# Side-chain requirements of a minibinder against a DUF2116 family Zn-ribbon protein

## The starting design

The starting design was a 68-residue minibinder that laid its first helix across the strands and adjoining loops of its target, a DUF2116 family Zn-ribbon domain-containing protein from Bacteroidota. All structures and binding outcomes described here were computed, not measured.

Target sequence: MEPKTCLHCSKELVGRADKKFCDNQCRNEYNNTQNGTSNNYIRKVNRIIKMNRNILAELTPKDKSIKVTQKELTKLGFSFEYFTNTYTTKAEKTYFFCYEYGYLDLGSNYFALVYNKSYFEEK

Starting binder sequence: QPLSEAELDALFLIAVLEMRGYEAELTGPNEITVEPKRLSAEAVRDIRRLYARNVKRDFRLIFRQLPQ

The predicted pose of the binder on its target:
């Protein structure tokens, strides 16, 4: 039977069968590492969505919509991989949103950029 | 087959109208049908303003209200 080892430092454990760590320091460091990895990924994705939102905001006038190419978006660093939500019309067209700013694929590598005036006002 | 500039402008105008809450569809080469929930002088003015602000191409706009 292999001896049990600490999940953090790999030293051999002595004591209860359910013991997982040498001490509180090892347990805290292990938990911090695990939480840090997940939080780093979450922060990375949030950063990408925020950058997308800022790109859309820079391009979209407050009082109208605009038409842009896919190349224009990707040149600014826009990522189609991440968004916050979608809206599908009765005609089965799907708008993608990064917070209050959205985009719709028009075909031929063109997109309509739109702004949801009600985003922050609806509760 | 790539979309023509007229088709792209039409699809773009439809997106503008949809974001304001108007249903719209391309019903001919340069024809767009718009269906406000209530056909009124105010709705027609709003739709024409949205059109003028967003698209320079000439489209035939058809206004339609669903029968009750």
């Amino acid at each position: 039977m292999e001896p049990k080892t600490c999940l953090h430092c790999s030293k051999e454990l002595v004591g209860r069968a359910d013991k997982k760590f040498c001490d509180n320091q090892c347990r805290n460091e292990y938990n911090n590492t695990q939480n840090g990895t997940s939080n780093n990924y979450i922060r990375k994705v949030n950063r990408i969505i925020k950058m997308n939102r800022n790109i859309l905001a820079e391009l979209t006038p407050k009082d109208k919509s605009i038409k842009v190419t896919q190349k224009e978006l990707t040149k600014l660093g826009f990522s189609f991989e991440y968004f916050t939500n979608t809206y599908t019309t009765k005609a089965e067209k799907t708008y993608f949103f990064c917070y209050e700013y959205g985009y719709l694929d028009l075909g031929s590598n063109y997109f309509a950029l739109v702004y949801n005036k009600s985003y922050f006002e609806e509760k | 087959q790539p979309l023509s500039e007229a088709e792209l402008d039409a699809l773009f105008l439809i997106a503008v109208l949809e974001m304001r809450g108007y249903e719209a569809e391309l019903t001919g080469p340069n024809e767009i049908t718009v269906e406000p929930k209530r056909l009124s002088a105010e709705a027609v003015r709003d739709i024409r303003r949205l059109y003028a602000r967003n698209v320079k191409r000439d489209f035939r706009l058809i206004f339609r209200q669903l029968p009750q």

Along helix 1, Leu8 and Leu11 met target Tyr110 and Leu106, respectively. Phe12 lay against target Ser65, Ile66, Lys67 and Ala112, Ala15 against target Tyr95, and Met19 against target Tyr95, Phe97 and Val114. Around this largely nonpolar core, binder Asp9, Glu18 and Glu23 formed salt bridges with target Lys67, Lys93 and Lys90. Binder Leu3 reached target Gly107 and Ser108, while Arg53 and Asn54 of helix 2 engaged the target loop at Asp63 and Ser65.

Each variant was made from, and compared with, the best design up to that point, termed the template.

## Helix 1 and the surrounding charges

The first variant combined Phe12Trp, Ile14Met and Arg53Asn, and was predicted to bind more weakly. It could not be placed reliably on the target, so its contacts were unknown. Tryptophan may have crowded the site beside target Ile66, and asparagine could not have kept the salt bridge to target Asp63, but no substitution was isolated as the cause.

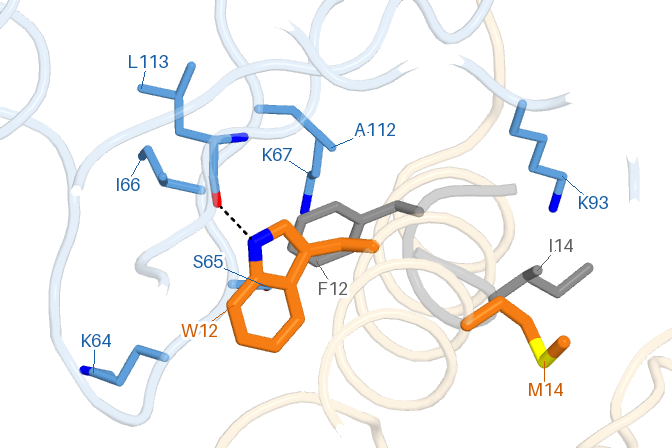
Phe12Trp and Ile14Met near target Ile66, Lys67 and Lys93, with old side chains in gray, new ones in orange and target residues in blue. Only one of the repeated predictions is pictured each time, with dashes for its possible hydrogen bonds; the text follows the consensus of the predictions, so the two can differ.

Val16Ala reduced predicted binding. The valine had only grazed target Ser65, and the alanine variant gave no dependable model of the complex. So marginal a contact did not explain the loss.

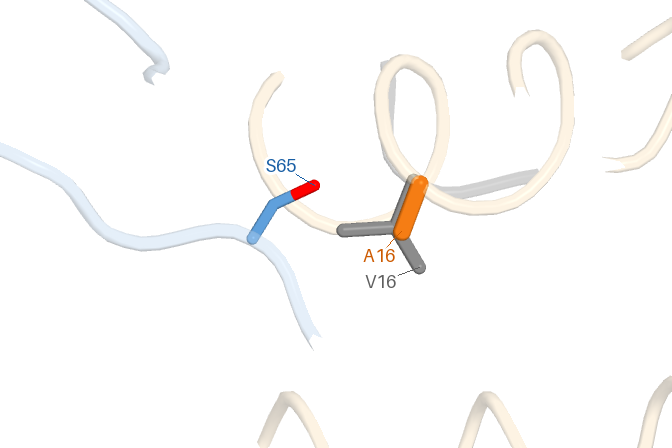
Val16Ala beside target Ser65.

With Asp9Glu, Phe12Tyr and Glu23Asp together, predicted affinity decreased sharply. The binder's placement was again uncertain. Both acids kept their charge but changed length, which could have misaligned the salt bridges to target Lys67 and Lys90, while tyrosine added a hydroxyl to a central packing residue. These effects could not be separated.

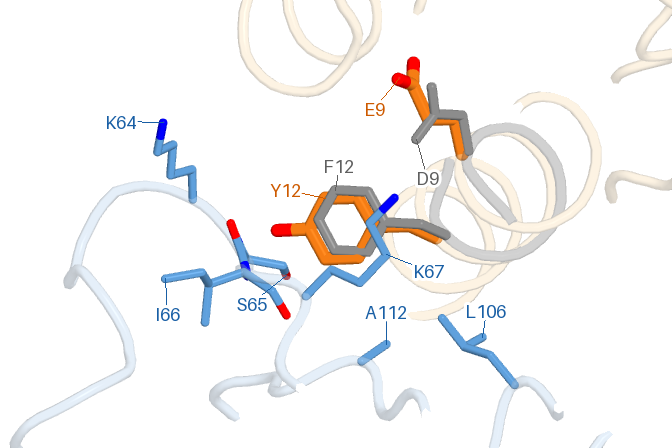
Phe12Tyr and Asp9Glu, overlaid on the earlier design's pose, near target Ile66, Lys67 and Ala112.

Glu23Asn weakened the modelled interaction. No reliable binding geometry emerged, but a neutral amide cannot replace the salt bridge that this strand 1 glutamate had made with target Lys90, suggesting that the charge pair was useful.

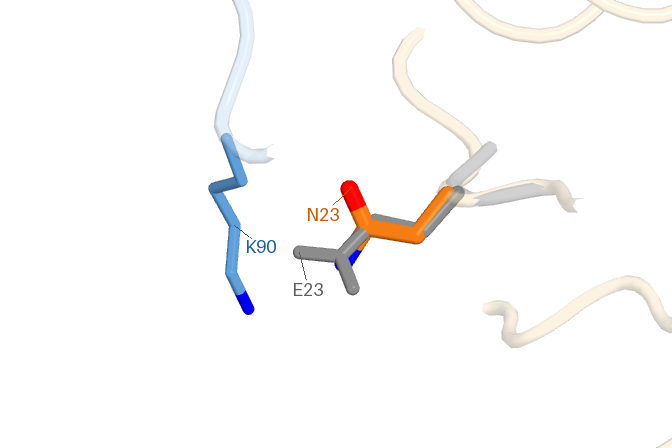
Glu23Asn beside target Lys90.

## The N-terminal loop and the central helical face

Leu3Arg improved predicted binding, and the variant became the template. Leucine had rested against target Gly107, whereas arginine formed a hydrogen bond to the backbone of target Leu106, with the main-chain bond to target Ser108 preserved. A long hydrogen-bond donor probably suited this stretch of accessible backbone better than a purely nonpolar side chain.

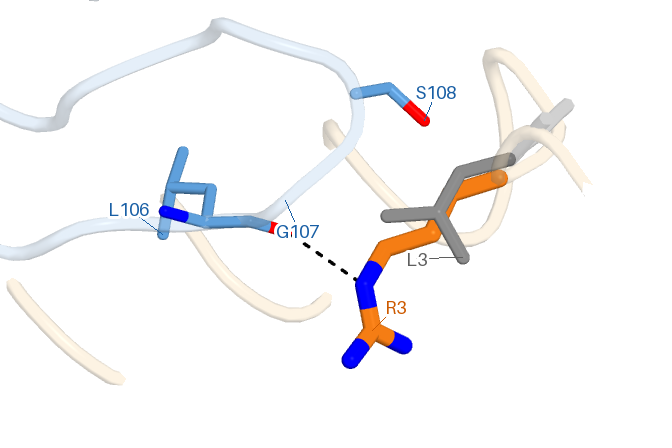
Leu3Arg with target Leu106, Gly107 and Ser108.

Phe12Leu increased predicted affinity and was carried forward. Like phenylalanine, leucine contacted target Ser65, Ile66, Lys67 and Ala112, but its surroundings shifted. Target Lys67 exchanged binder Asp9 for Glu5 as its salt-bridge partner and gained contact with binder Leu8. Binder Arg3 settled against target Leu106, while Arg53 lost its hydrogen bond to the backbone of target Asp63. The smaller side chain may have let the helix seat better, consistent with the poorer variants containing tryptophan or tyrosine here.

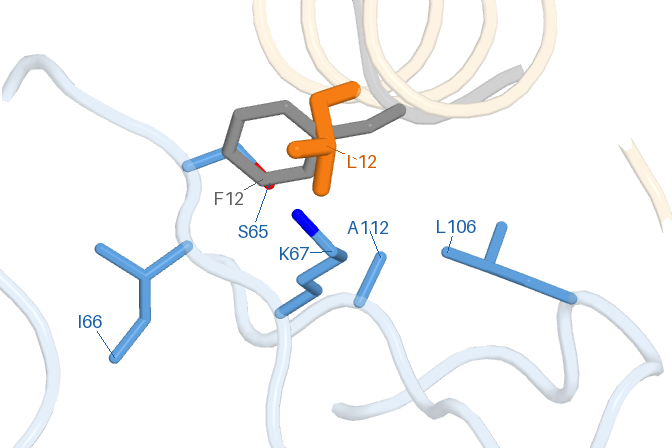
Phe12Leu among target Ser65, Ile66, Lys67, Leu106 and Ala112.

A variant carrying Glu18Asp, Met19Trp and Arg53Lys was predicted to bind much more weakly. Glu18 had paired with target Lys93 and hydrogen-bonded to target Tyr95, but the shorter aspartate engaged target Thr89 instead. Trp19 kept target Tyr95 and Phe97 while trading Val114 and Tyr115 for Tyr87 and Asn116, and Lys53 stayed against target Asp63. Although some contacts formed elsewhere, binder Arg3, Leu8 and Leu11 all lost their packing against target Leu106. This suggested a displaced helix, without showing which substitution moved it.

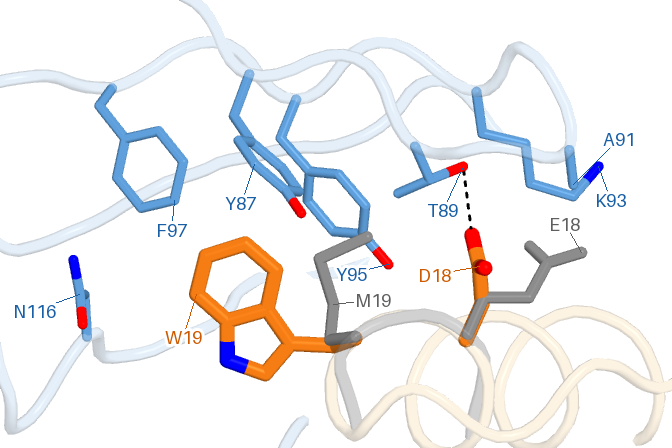
Met19Trp and Glu18Asp near target Tyr87, Thr89, Lys93, Tyr95 and Phe97, with the old binder overlaid on the new pose.

The combination of Val16Ala, Leu26Arg and Leu66Gln strengthened the modelled interaction, and all three entered the template. Val16 had by then lain against target Asp63 and Lys64. Alanine only brushed target Ser65, to which binder Leu12 gained a backbone hydrogen bond. Binder positions 26 and 66 had no consistent target partner before or after. Because Val16Ala alone had been unfavorable in the starting design, either its effect depended on context or the other substitutions supplied the gain.

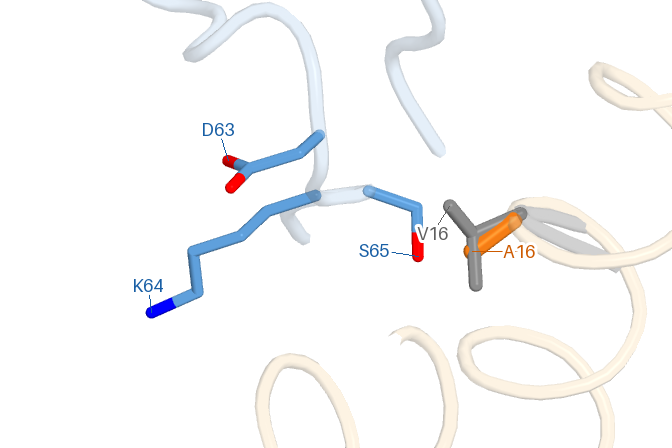
Val16Ala beside target Asp63, Lys64 and Ser65.

## Inner and outer positions of the helices

Predicted affinity decreased with Glu5Met. The salt bridge to target Lys67 gave way to a glancing contact, and binder Asn54 lost its hydrogen bond to the backbone of target Asp63. The lysine apparently favored an opposite charge near the start of helix 1.

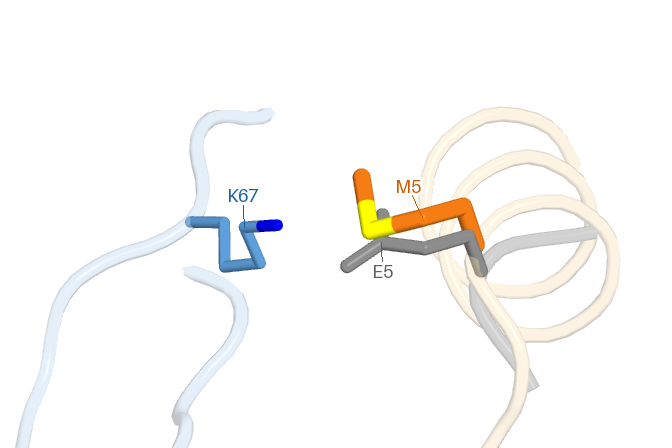
Glu5Met beside target Lys67.

Leu13His greatly reduced predicted binding. Leucine had scarcely reached target Ser65, and histidine made no lasting contact. Elsewhere, binder Arg49 lost a salt bridge to target Asp63 and Leu8 regained contact with target Lys67. These changes hardly accounted for so large an effect, though a polar ring might have disturbed the binder's own packing.

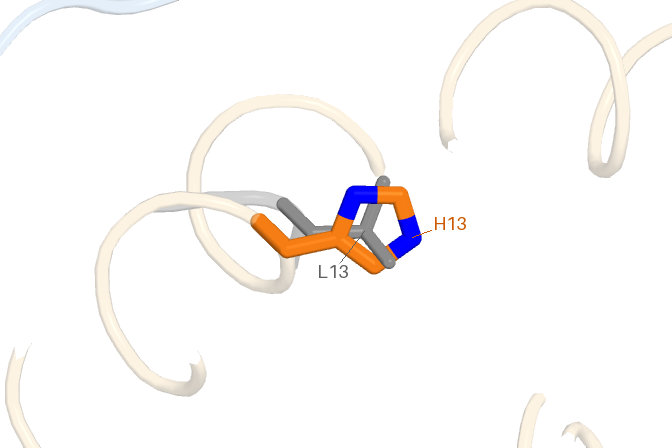
Leu13His, with no target residue near enough to be shown.

The modelled interaction became much weaker with Ile14Tyr. Isoleucine had made only light contact with target Lys93, and tyrosine merely skimmed that residue and target Tyr95. Binder Asn54 also lost its bond to the backbone of target Asp63. The ring gained little packing for its bulk, but the size of the penalty remained unexplained.

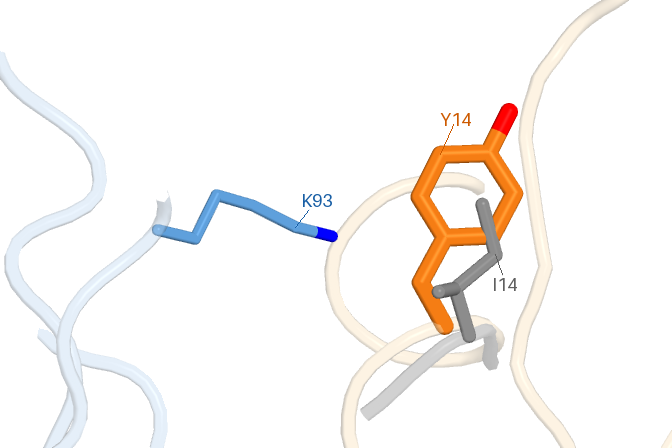
Ile14Tyr beside target Lys93.

Glu42Ala left predicted binding essentially unchanged and was not retained. Neither side chain at this helix 2 position engaged the target, and a new contact between binder Arg53 and target Lys64 brought no evident benefit.

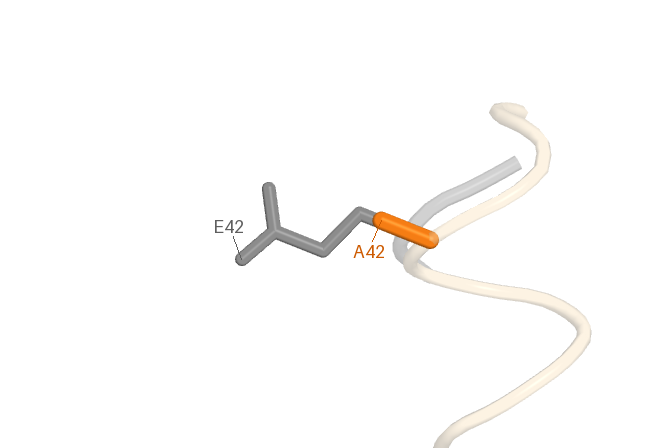
Glu42Ala, with no target residue within drawing range.

The Ala15Leu variant was predicted to bind far more weakly. Alanine had sat against target Tyr95, and leucine additionally reached target Lys93 and Val114. Further contacts appeared elsewhere, but binder Leu8 and Leu11 came away from target Leu106, and Leu12 from target Ile66. The larger side chain probably acted as a wedge, gaining local contact at the expense of packing along the helix.

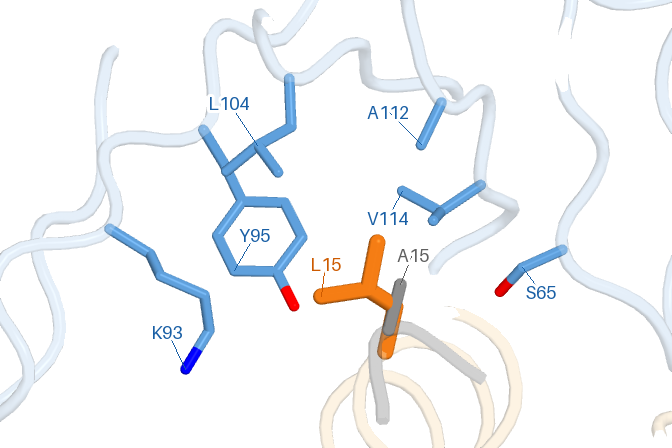
Ala15Leu among target Lys93, Tyr95, Leu104 and Val114.

## The margins of the hydrophobic patch and the supporting scaffold

Together, Arg20Asn, Ile32Val and Ala43Val made little difference to predicted affinity, and the template was kept. Asparagine removed the positive charge that Arg20 had held near target Lys117, but binder Arg49 then approached the same lysine, perhaps offsetting the relief. Binder positions 32 and 43 remained without regular target contacts.

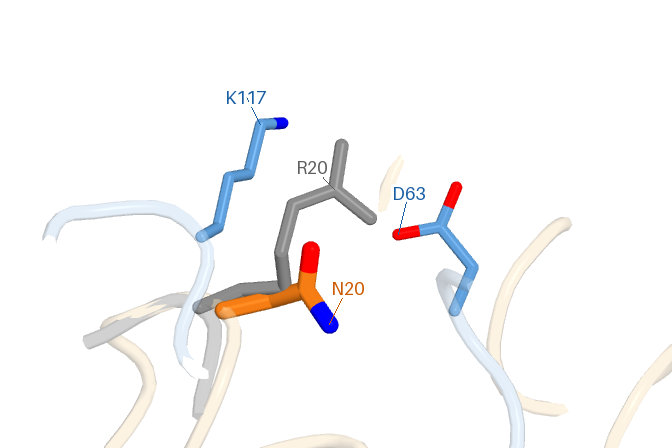
Arg20Asn near target Asp63 and Lys117.

Arg3Pro, Pro29Glu and Arg53His jointly reduced predicted binding. Proline, which cannot donate a hydrogen bond, lost the link to the backbone of target Leu106, and histidine lost the salt bridge to target Asp63. Binder position 29 lay outside the interface. The removal of either arginine was a plausible cause, but neither was isolated here.

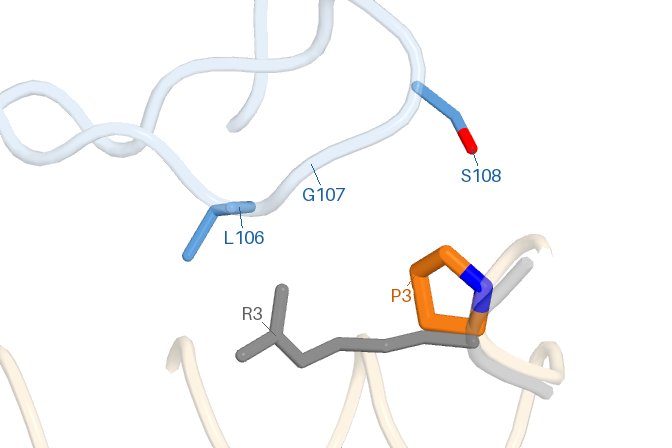
Arg3Pro with target Leu106, Gly107 and Ser108.

Leu11Asp lowered predicted affinity. Aspartate still lay against target Leu106, so the cost probably came from the chemistry of the contact: a carboxylate beside a nonpolar side chain gives up hydration and offers less hydrophobic surface than leucine.

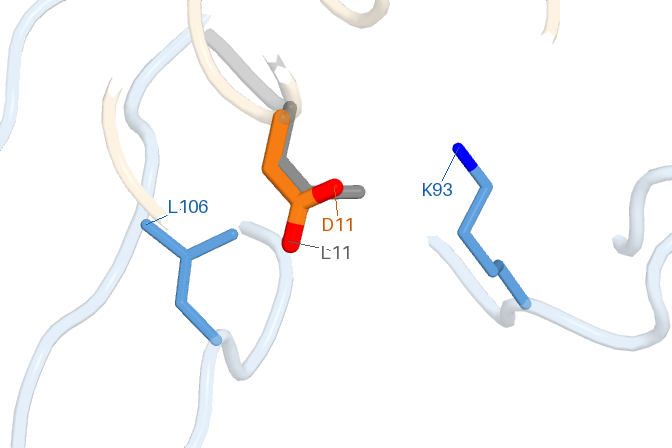
Leu11Asp near target Lys93 and Leu106.

With Asp46Glu, the modelled interaction was about as strong as before, and the substitution was not adopted. Neither acid contacted the target consistently. Binder Arg20 gained a hydrogen bond to the backbone of target Lys62 and leaned on target Lys117, to no apparent advantage.

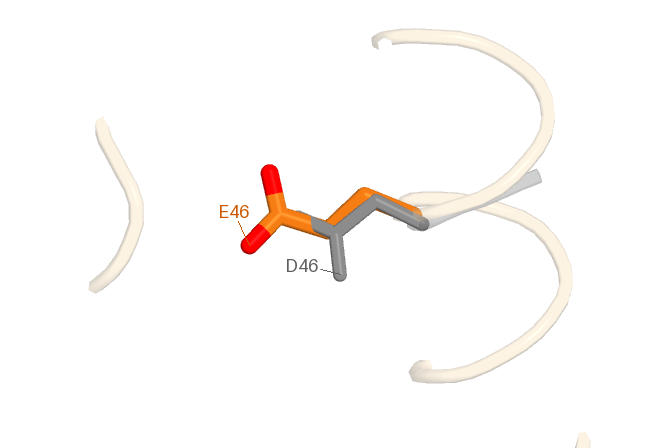
Asp46Glu, with no target residue close enough to appear.

The variant bearing Asn30Ala, Ile32Val and Ser40Thr was predicted to bind more weakly. None of these positions engaged the target, although binder Asn54 lost its bond to the backbone of target Asp63 and Leu8 gained contact with target Lys67. The contacts offered no clear explanation, and any effect through the binder's fold remained conjecture.

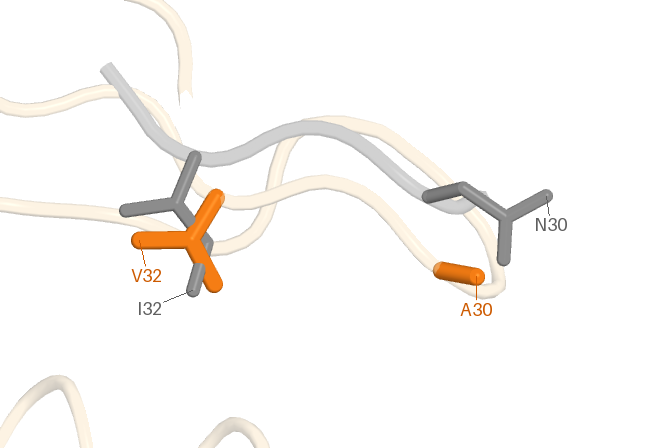
Asn30Ala and Ile32Val, with no target residue near enough to be drawn.

Leu13Ile left predicted binding about the same and was not carried forward. Both isomers only grazed target Ser65. Set beside the histidine variant, this suggested that aliphatic character mattered more here than exact branching.

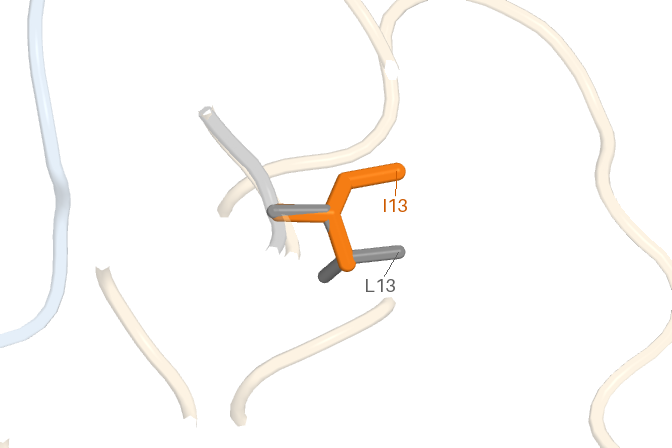
Leu13Ile, with no target residue in range of the view.

## The complete interface

The best design carried Leu3Arg, Phe12Leu, Val16Ala, Leu26Arg and Leu66Gln. It was predicted to bind far more tightly than the starting design, and its interface was modelled with confidence.

Final binder sequence: QPRSEAELDALLLIAALEMRGYEAERTGPNEITVEPKRLSAEAVRDIRRLYARNVKRDFRLIFRQQPQ

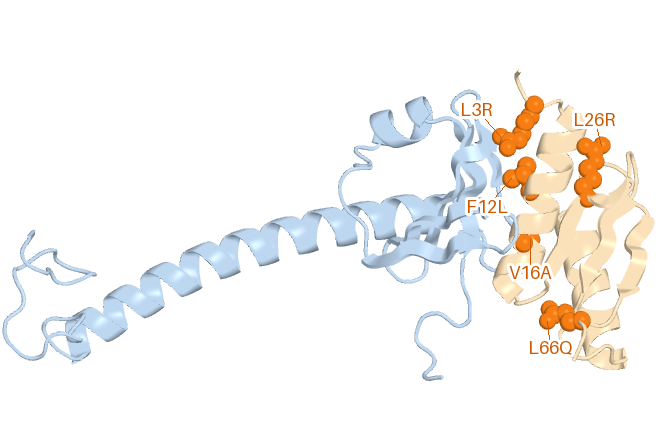
The final complex, with the target in pale blue, the binder in pale orange and side chains that differ from the start as orange spheres.

The predictions favored a helix with a closely fitting nonpolar face. Binder Leu8 and Leu11 covered target Leu106, leucine was preferred to phenylalanine at position 12 beside target Ile66 and Ala112, a small residue at position 15 suited target Tyr95, and Met19 spanned target Tyr95, Phe97 and Val114. Just off this face, binder position 13 accepted leucine or isoleucine.

Around the core, the models favored polar partners: glutamates at binder positions 5, 18 and 23 for target Lys67, Lys93 and Lys90, and arginine at position 3 for the backbone of target Leu106. From helix 2, Arg49 and Arg53 paired with target Asp63 and Asn54 bonded to the backbone of that loop, although none of these was varied alone.

The predictions argued against added bulk at binder position 15, a charge at 11, histidine at 13, tyrosine at 14 and loss of the acids at 5 or 23. Tryptophan at 12 or 19 was also suspect, though seen only in combined variants. Overall, keeping the whole helix seated appeared to matter more than enlarging any single contact.